Designing a minibinder against a phage head-to-tail stopper

The target is the head-to-tail stopper from unclassified Caudoviricetes.

Target sequence: MSEYTSAIDLAARLIIKKGREAIFQHFVPGTKPDPDKPWETTPRPPVEQTLKMVFLDYEQKDIDGSKIKSGDKQVLMFAKGVLNDPVANADKIKELPKHGGATWAIVKSEPLKPGDETVMYTLQVRR

Starting binder sequence: HESEEERERKEREIRVAAAMAERLFDMARLSGRRDIRQLGKEVLELARAASPDEYERFYGEQARRLLAQ

Folding the sequences together gives this model.
Amino acid sequence: MSEYTSAIDLAARLIIKKGREAIFQHFVPGTKPDPDKPWETTPRPPVEQTLKMVFLDYEQKDIDGSKIKSGDKQVLMFAKGVLNDPVANADKIKELPKHGGATWAIVKSEPLKPGDETVMYTLQVRR
Amino acid sequence: HESEEERERKEREIRVAAAMAERLFDMARLSGRRDIRQLGKEVLELARAASPDEYERFYGEQARRLLAQ
Repeated sequence: MSEYTSAIDLAARLIIKKGREAIFQHFVPGTKPDPDKPWETTPRPPVEQTLKMVFLDYEQKDIDGSKIKSGDKQVLMFAKGVLNDPVANADKIKELPKHGGATWAIVKSEPLKPGDETVMYTLQVRR
Repeated sequence: HESEEERERKEREIRVAAAMAERLFDMARLSGRRDIRQLGKEVLELARAASPDEYERFYGEQARRLLAQ
């Protein structure tokens, strides 16, 4: 079977070729280890995945200061291998140290789901 | 002699490729990145080359409008 028989597989390869590695951090609720103190939560570390992502700027004409703010970026992330859907206003993208190590909050996540499966995510990120 | 399963698979692949190209074109418009638009064109061309009759039948008119933008 040719590895180029599916448009999904080919598009994934093109995204991987143009992208760079970055860390998707998925945050989960903390635990409550003491039943006598149900208001206390112990934070859990995020589930991290290193994935290929394409970072794109917004054009100035589209920056309106409310929905899209100066410094925001678009992130294209291929869905294959993603363990958890990105959650807006909770999850983060962290650049590898060789790319500056910046941490970006995911402010919007748009999955592309033309059938039963998500093919990729378009993220709006802000720091 | 194309099985119904094979025809449905081709339709799904065209639908996925078209959806990906539309998303890439939108991202290209928002970023001003012509190389991202070119990637969307390449995704469409691969879908067309793989299943040209199905591509024209299910997506041809929409693809022409999208490529004209």

All structures and outcomes here are computed predictions, with no experiment behind them.

What does R23F do in the first helix of the starting binder, our initial template?

Prediction: The variant ranks far worse. Arg23 hydrogen-bonds to the target's Thr122 and Glu110 backbone while lying against Leu112 and Met120. With phenylalanine, no reliable binding arrangement emerges, plausibly because a hydrocarbon ring cannot supply those hydrogen bonds.

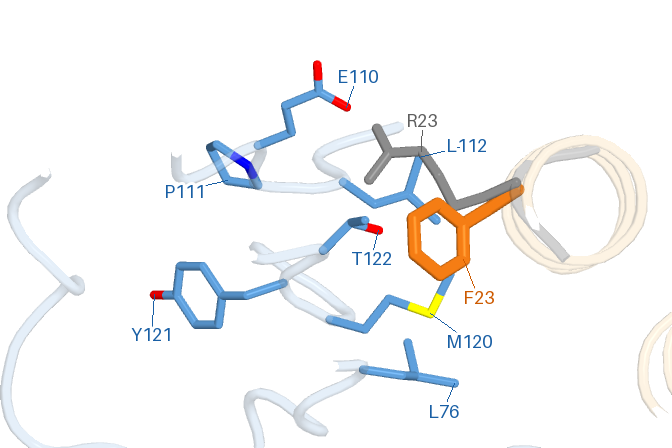
R23F on the template's pose near target Glu110, Leu112, Met120 and Thr122, with the old side chain gray, the new one orange and target residues blue. Each close-up shows one of several predicted models, with close polar atoms joined by dashes; the discussion ignores those that don't recur across predictions.

How does A19F/M27Q fare on the same helix?

Prediction: It is strongly disfavored. In the template, Ala19 sits against target Leu112 and Pro114, and Met27 against Leu56, Leu76 and Thr122. The variant cannot be placed with confidence; crowding at 19 or a polar amide among leucines could be responsible.

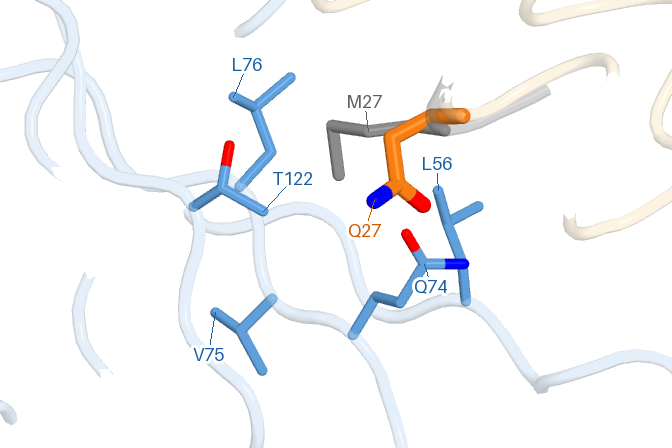
M27Q on the template's pose, beside target Leu56, Leu76 and Thr122.

What about D35P, in the binder's second helix?

Prediction: This is expected to destabilize the complex greatly, and the binder's position becomes uncertain. Proline cannot keep Asp35's salt bridge to target Lys18 and may also distort the local backbone.

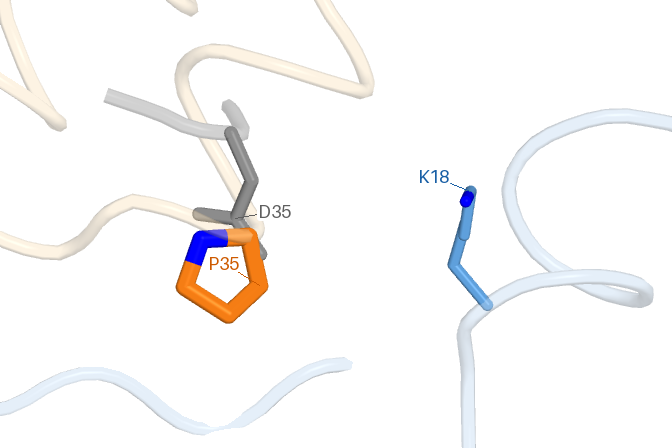
D35P next to target Lys18.

How does R23T/L46V compare with the template?

Prediction: It ranks worse. Thr23 still touches target Met120 but loses arginine's hydrogen bonds and its Leu112 contact. On the second helix, Val46 meets target Ser6 and Ala7 instead of Leu10. Binder Arg15 also loses its hydrogen bond to the target's Pro114 backbone. Either substitution could account for the decline.

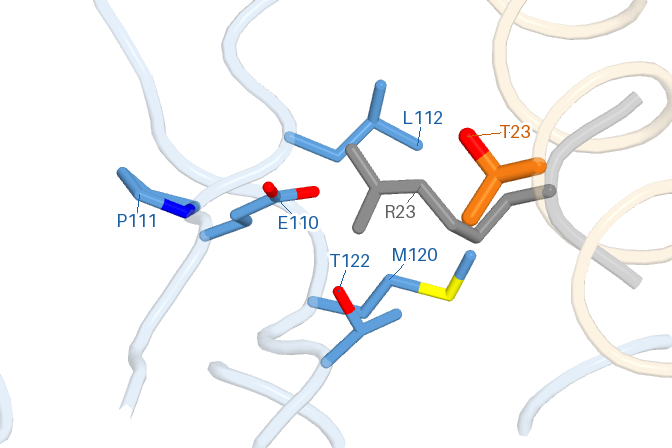
R23T among target Glu110, Leu112, Met120 and Thr122.

What happens with R23Y?

Prediction: The calculation heavily disfavors it and finds no dependable pose. Tyrosine offers a hydroxyl, but one donor on a rigid ring apparently cannot replace arginine's flexible reach and multiple donors.

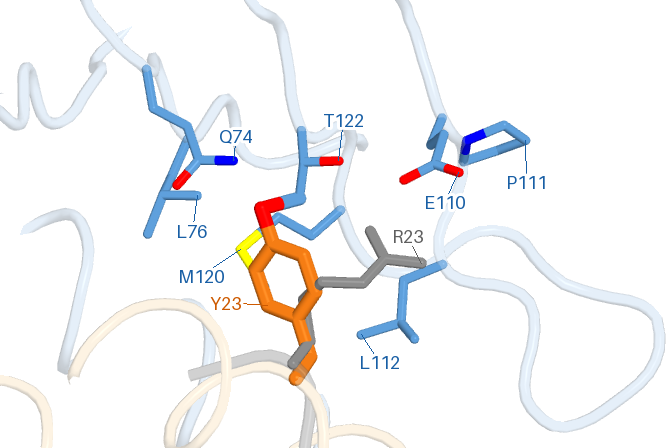
R23Y with target Glu110, Leu112, Met120 and Thr122.

And L24Y/L39Y, with one substitution on each helix?

Prediction: The pair ranks much worse. The template's Leu24 only grazes target Leu76, while Leu39 rests on target Leu14. The variant has no convincing docked structure, so it is only a guess that one or both tyrosines are too bulky.

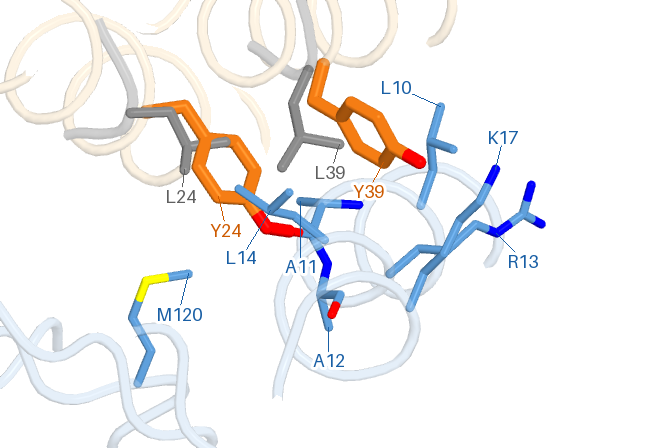
L24Y/L39Y with target Leu10, Ala11, Leu14 and Met120.

What is the effect of L30I, near the end of the first helix?

Prediction: The modelled interface deteriorates sharply, leaving no trustworthy pose. Leu30 nestles against target Tyr58, Asp62 and Gln74 and shares a backbone hydrogen bond with Glu59. Isoleucine is the same size but branches nearer the backbone, which suggests that shape matters here.

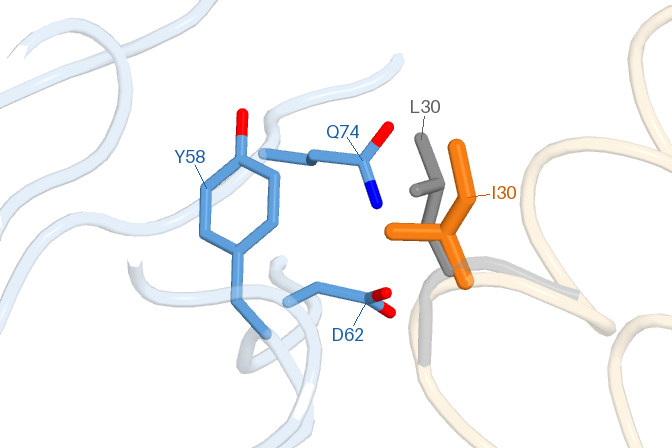
L30I beside target Tyr58, Asp62 and Gln74.

How does A17L, midway along the first helix, turn out?

Prediction: It is predicted to stabilize the complex and becomes the template. Ala17 has no consistent partner, whereas leucine reaches target Ala7, probably extending the hydrophobic contact surface. Binder Arg12, Met20 and Arg23 gain packing against target Tyr4, Leu10 and Glu110 respectively, though Arg15's hydrogen bond is lost.

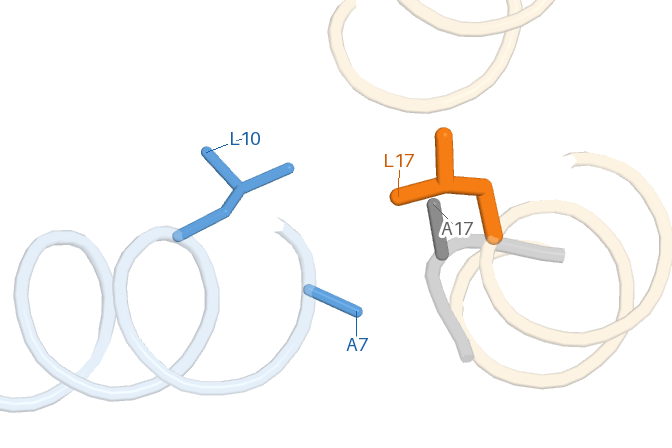
A17L near target Ala7 and Leu10.

With Leu17 in place, what does R23W do?

Prediction: It ranks far worse. The template's Arg23 hydrogen-bonds to the target's Pro111 backbone as well as to Glu110 and Thr122. Tryptophan, like phenylalanine and tyrosine, yields no reliable complex, presumably because it cannot reproduce that network.

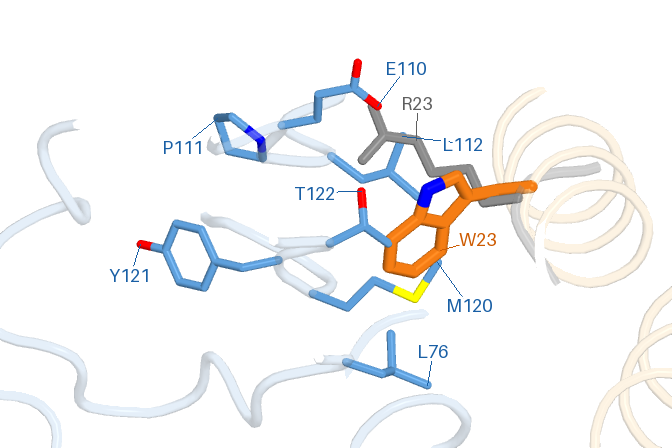
R23W on the template's pose, near target Glu110, Pro111 and Thr122.

What comes of E13L/M20W, both on the first helix?

Prediction: The modelled interface deteriorates severely. Leu13 exchanges glutamate's hydrogen bond to target Ser6 for contact with Tyr4. Met20 touches target Leu10, Ala11 and Met120, but Trp20 keeps only the last. The binder shifts, perhaps to accommodate the large ring, and Arg23 loses its bond to target Pro111.

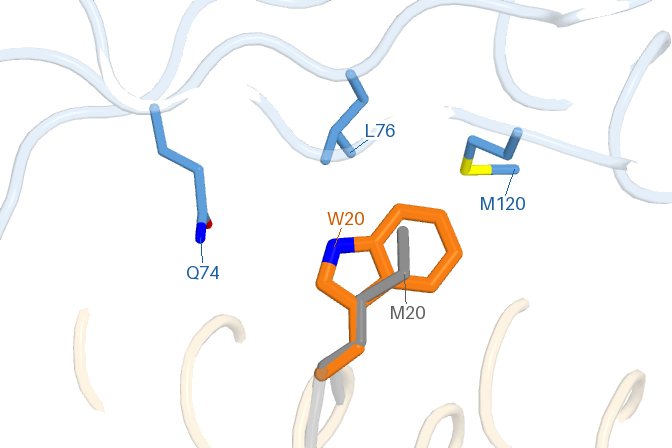
M20W near target Gln74, Leu76 and Met120, with the template laid onto the variant's pose.

Where does R12N/R23H rank?

Prediction: Far below the template. Asn12 gives up arginine's salt bridge with target Glu3 and only brushes Tyr4. His23 keeps packing against target Leu112 and Met120 but makes none of arginine's hydrogen bonds. That fits the pattern at 23, although both losses may contribute.

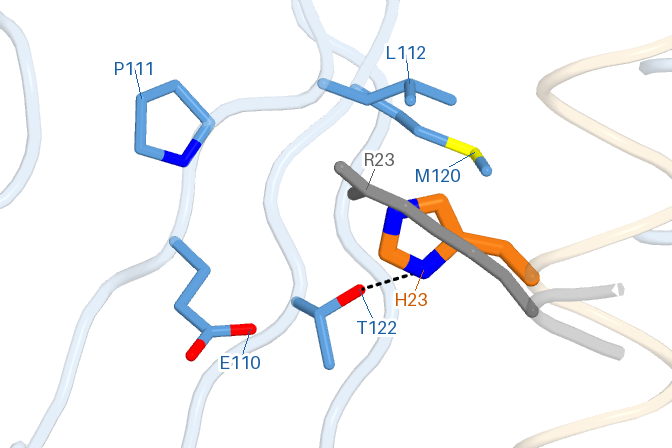
R23H among target Glu110, Pro111, Leu112, Met120 and Thr122.

What about G32R, in the loop between the two helices?

Prediction: It is disfavored by the calculation. Arg32 lies against target Glu59, which glycine scarcely reaches, so the contacts do not explain the result. The loop may need glycine's backbone freedom.

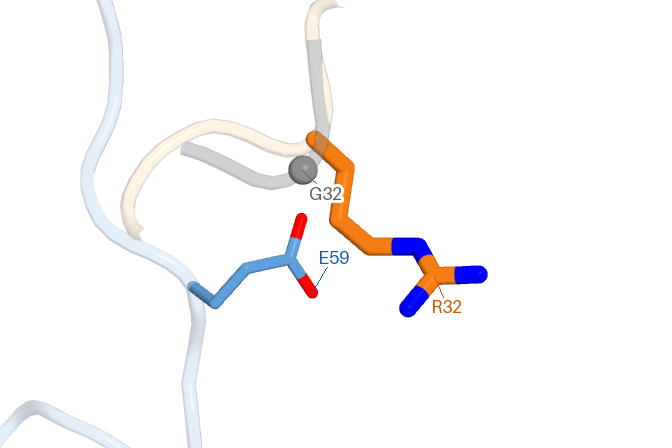
G32R beside target Glu59.

How does M27T/S31N fare, just before that loop?

Prediction: It is predicted to destabilize the complex. Met27 packs against target Leu56, Gln74, Leu76 and Thr122, all of which the shorter threonine merely skims, and a hydrogen bond to Gln74 disappears. Asn31 makes closer contact with target Leu56 than serine does, but this seems too little to compensate.

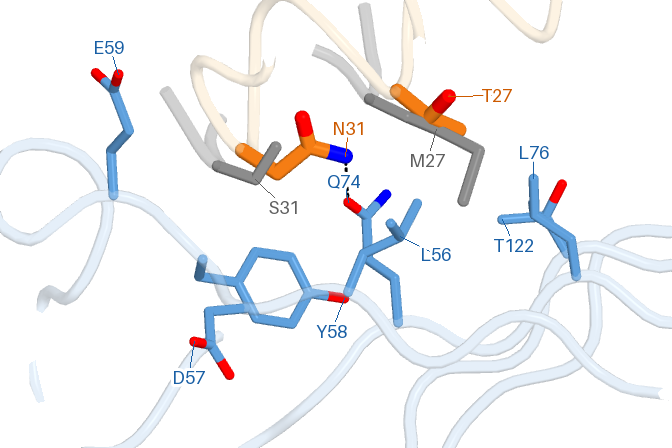
M27T/S31N with target Leu56, Gln74, Leu76 and Thr122.

What does E8A/L39V change?

Prediction: The modelled interface improves, making this the new template. Neither residue at binder position 8 makes lasting contact. Val39 retains target Leu14 and Lys18 and adds Ile15, so a compact side chain may seat better against that helix, though the two substitutions cannot be separated. Binder Arg15 regains its hydrogen bond to target Pro114, while Arg12 loses its salt bridge.

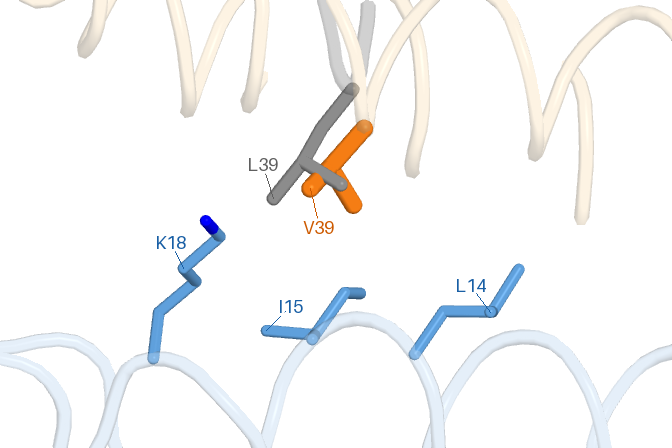
L39V against target Leu14, Ile15 and Lys18.

What follows from S31N/V39P?

Prediction: The variant is strongly disfavored and has no well-defined binding mode. The template's Ser31 touches the target only lightly, while Val39 is well packed. Proline within the second helix is the likelier culprit, since it breaks helical hydrogen bonding, but Asn31 may share the blame.

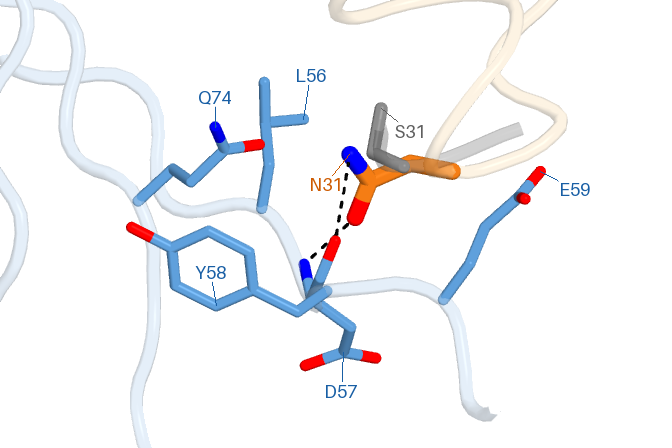
S31N near target Leu56, Asp57, Glu59 and Gln74.

How does R15Y/E42D compare?

Prediction: The ranking is essentially unchanged, and the template stays. Tyr15 still rests on target Pro114 without arginine's hydrogen bond, and either acid at 42 hardly meets target Leu14. Binder Met20 gains contact with target Leu112, which may offset the lost bond.

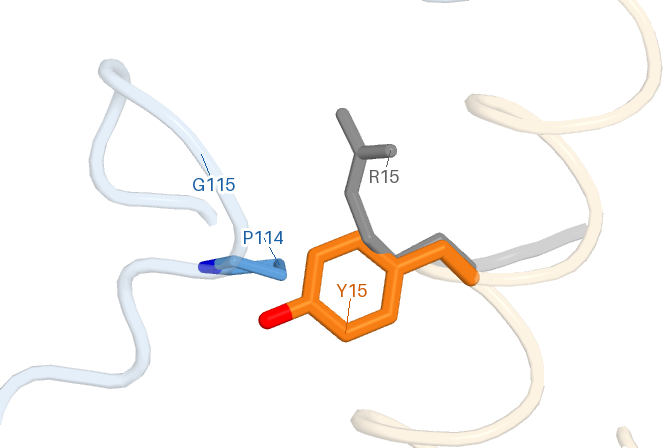
R15Y beside target Pro114 and Gly115.

What does A18V/A50V do, with one valine on each helix?

Prediction: It is favored by the calculation, and both substitutions are kept. Val18, like the alanine it replaces, has no steady target partner, and Val50 gains only a glancing touch on target Ala7. These contacts explain little; better packing within the binder is one possibility.

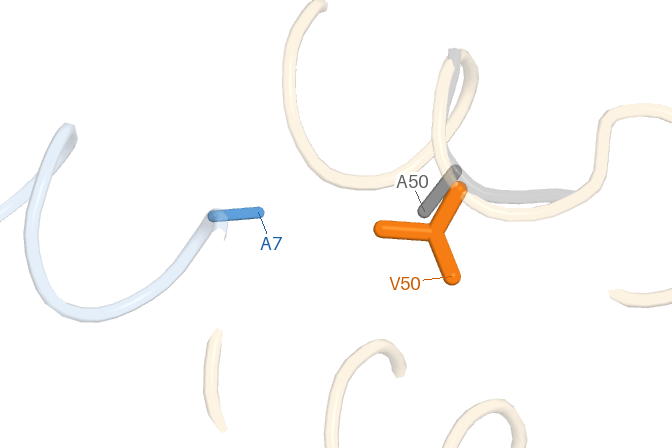
A50V near target Ala7.

The best design carries E8A/A17L/A18V/L39V/A50V and ranks far better than the start, with a confidently predicted interface.

Final binder sequence: HESEEERARKEREIRVLVAMAERLFDMARLSGRRDIRQVGKEVLELARAVSPDEYERFYGEQARRLLAQ

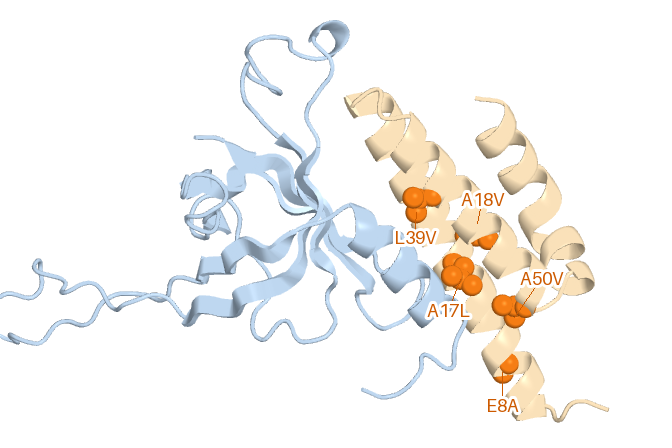
The final complex, with the target pale blue, the binder pale orange and side chains that differ from the start as orange spheres.

What does this target want from a binder? Most clearly, the predictions favor arginine at 23, which hydrogen-bonds to target Glu110, Pro111 and Thr122 while packing on Leu112 and Met120. Every variant replacing it ranks worse, the aromatic ones by a wide margin.

Around that anchor, they favor nonpolar side chains of particular shapes: leucine at 17 against target Ala7 and Ile8, and leucine rather than isoleucine at 30. Paired substitutions give weaker support to a small alanine at 19, flexible methionines at 20 and 27, and valines at 18, 39 and 50. Gly32 in the binder's loop and Asp35 opposite target Lys18 each outrank the one alternative tried.

The calculations argue against prolines in the second helix, large aromatics in place of the central aliphatic residues, and polar replacements for Met27.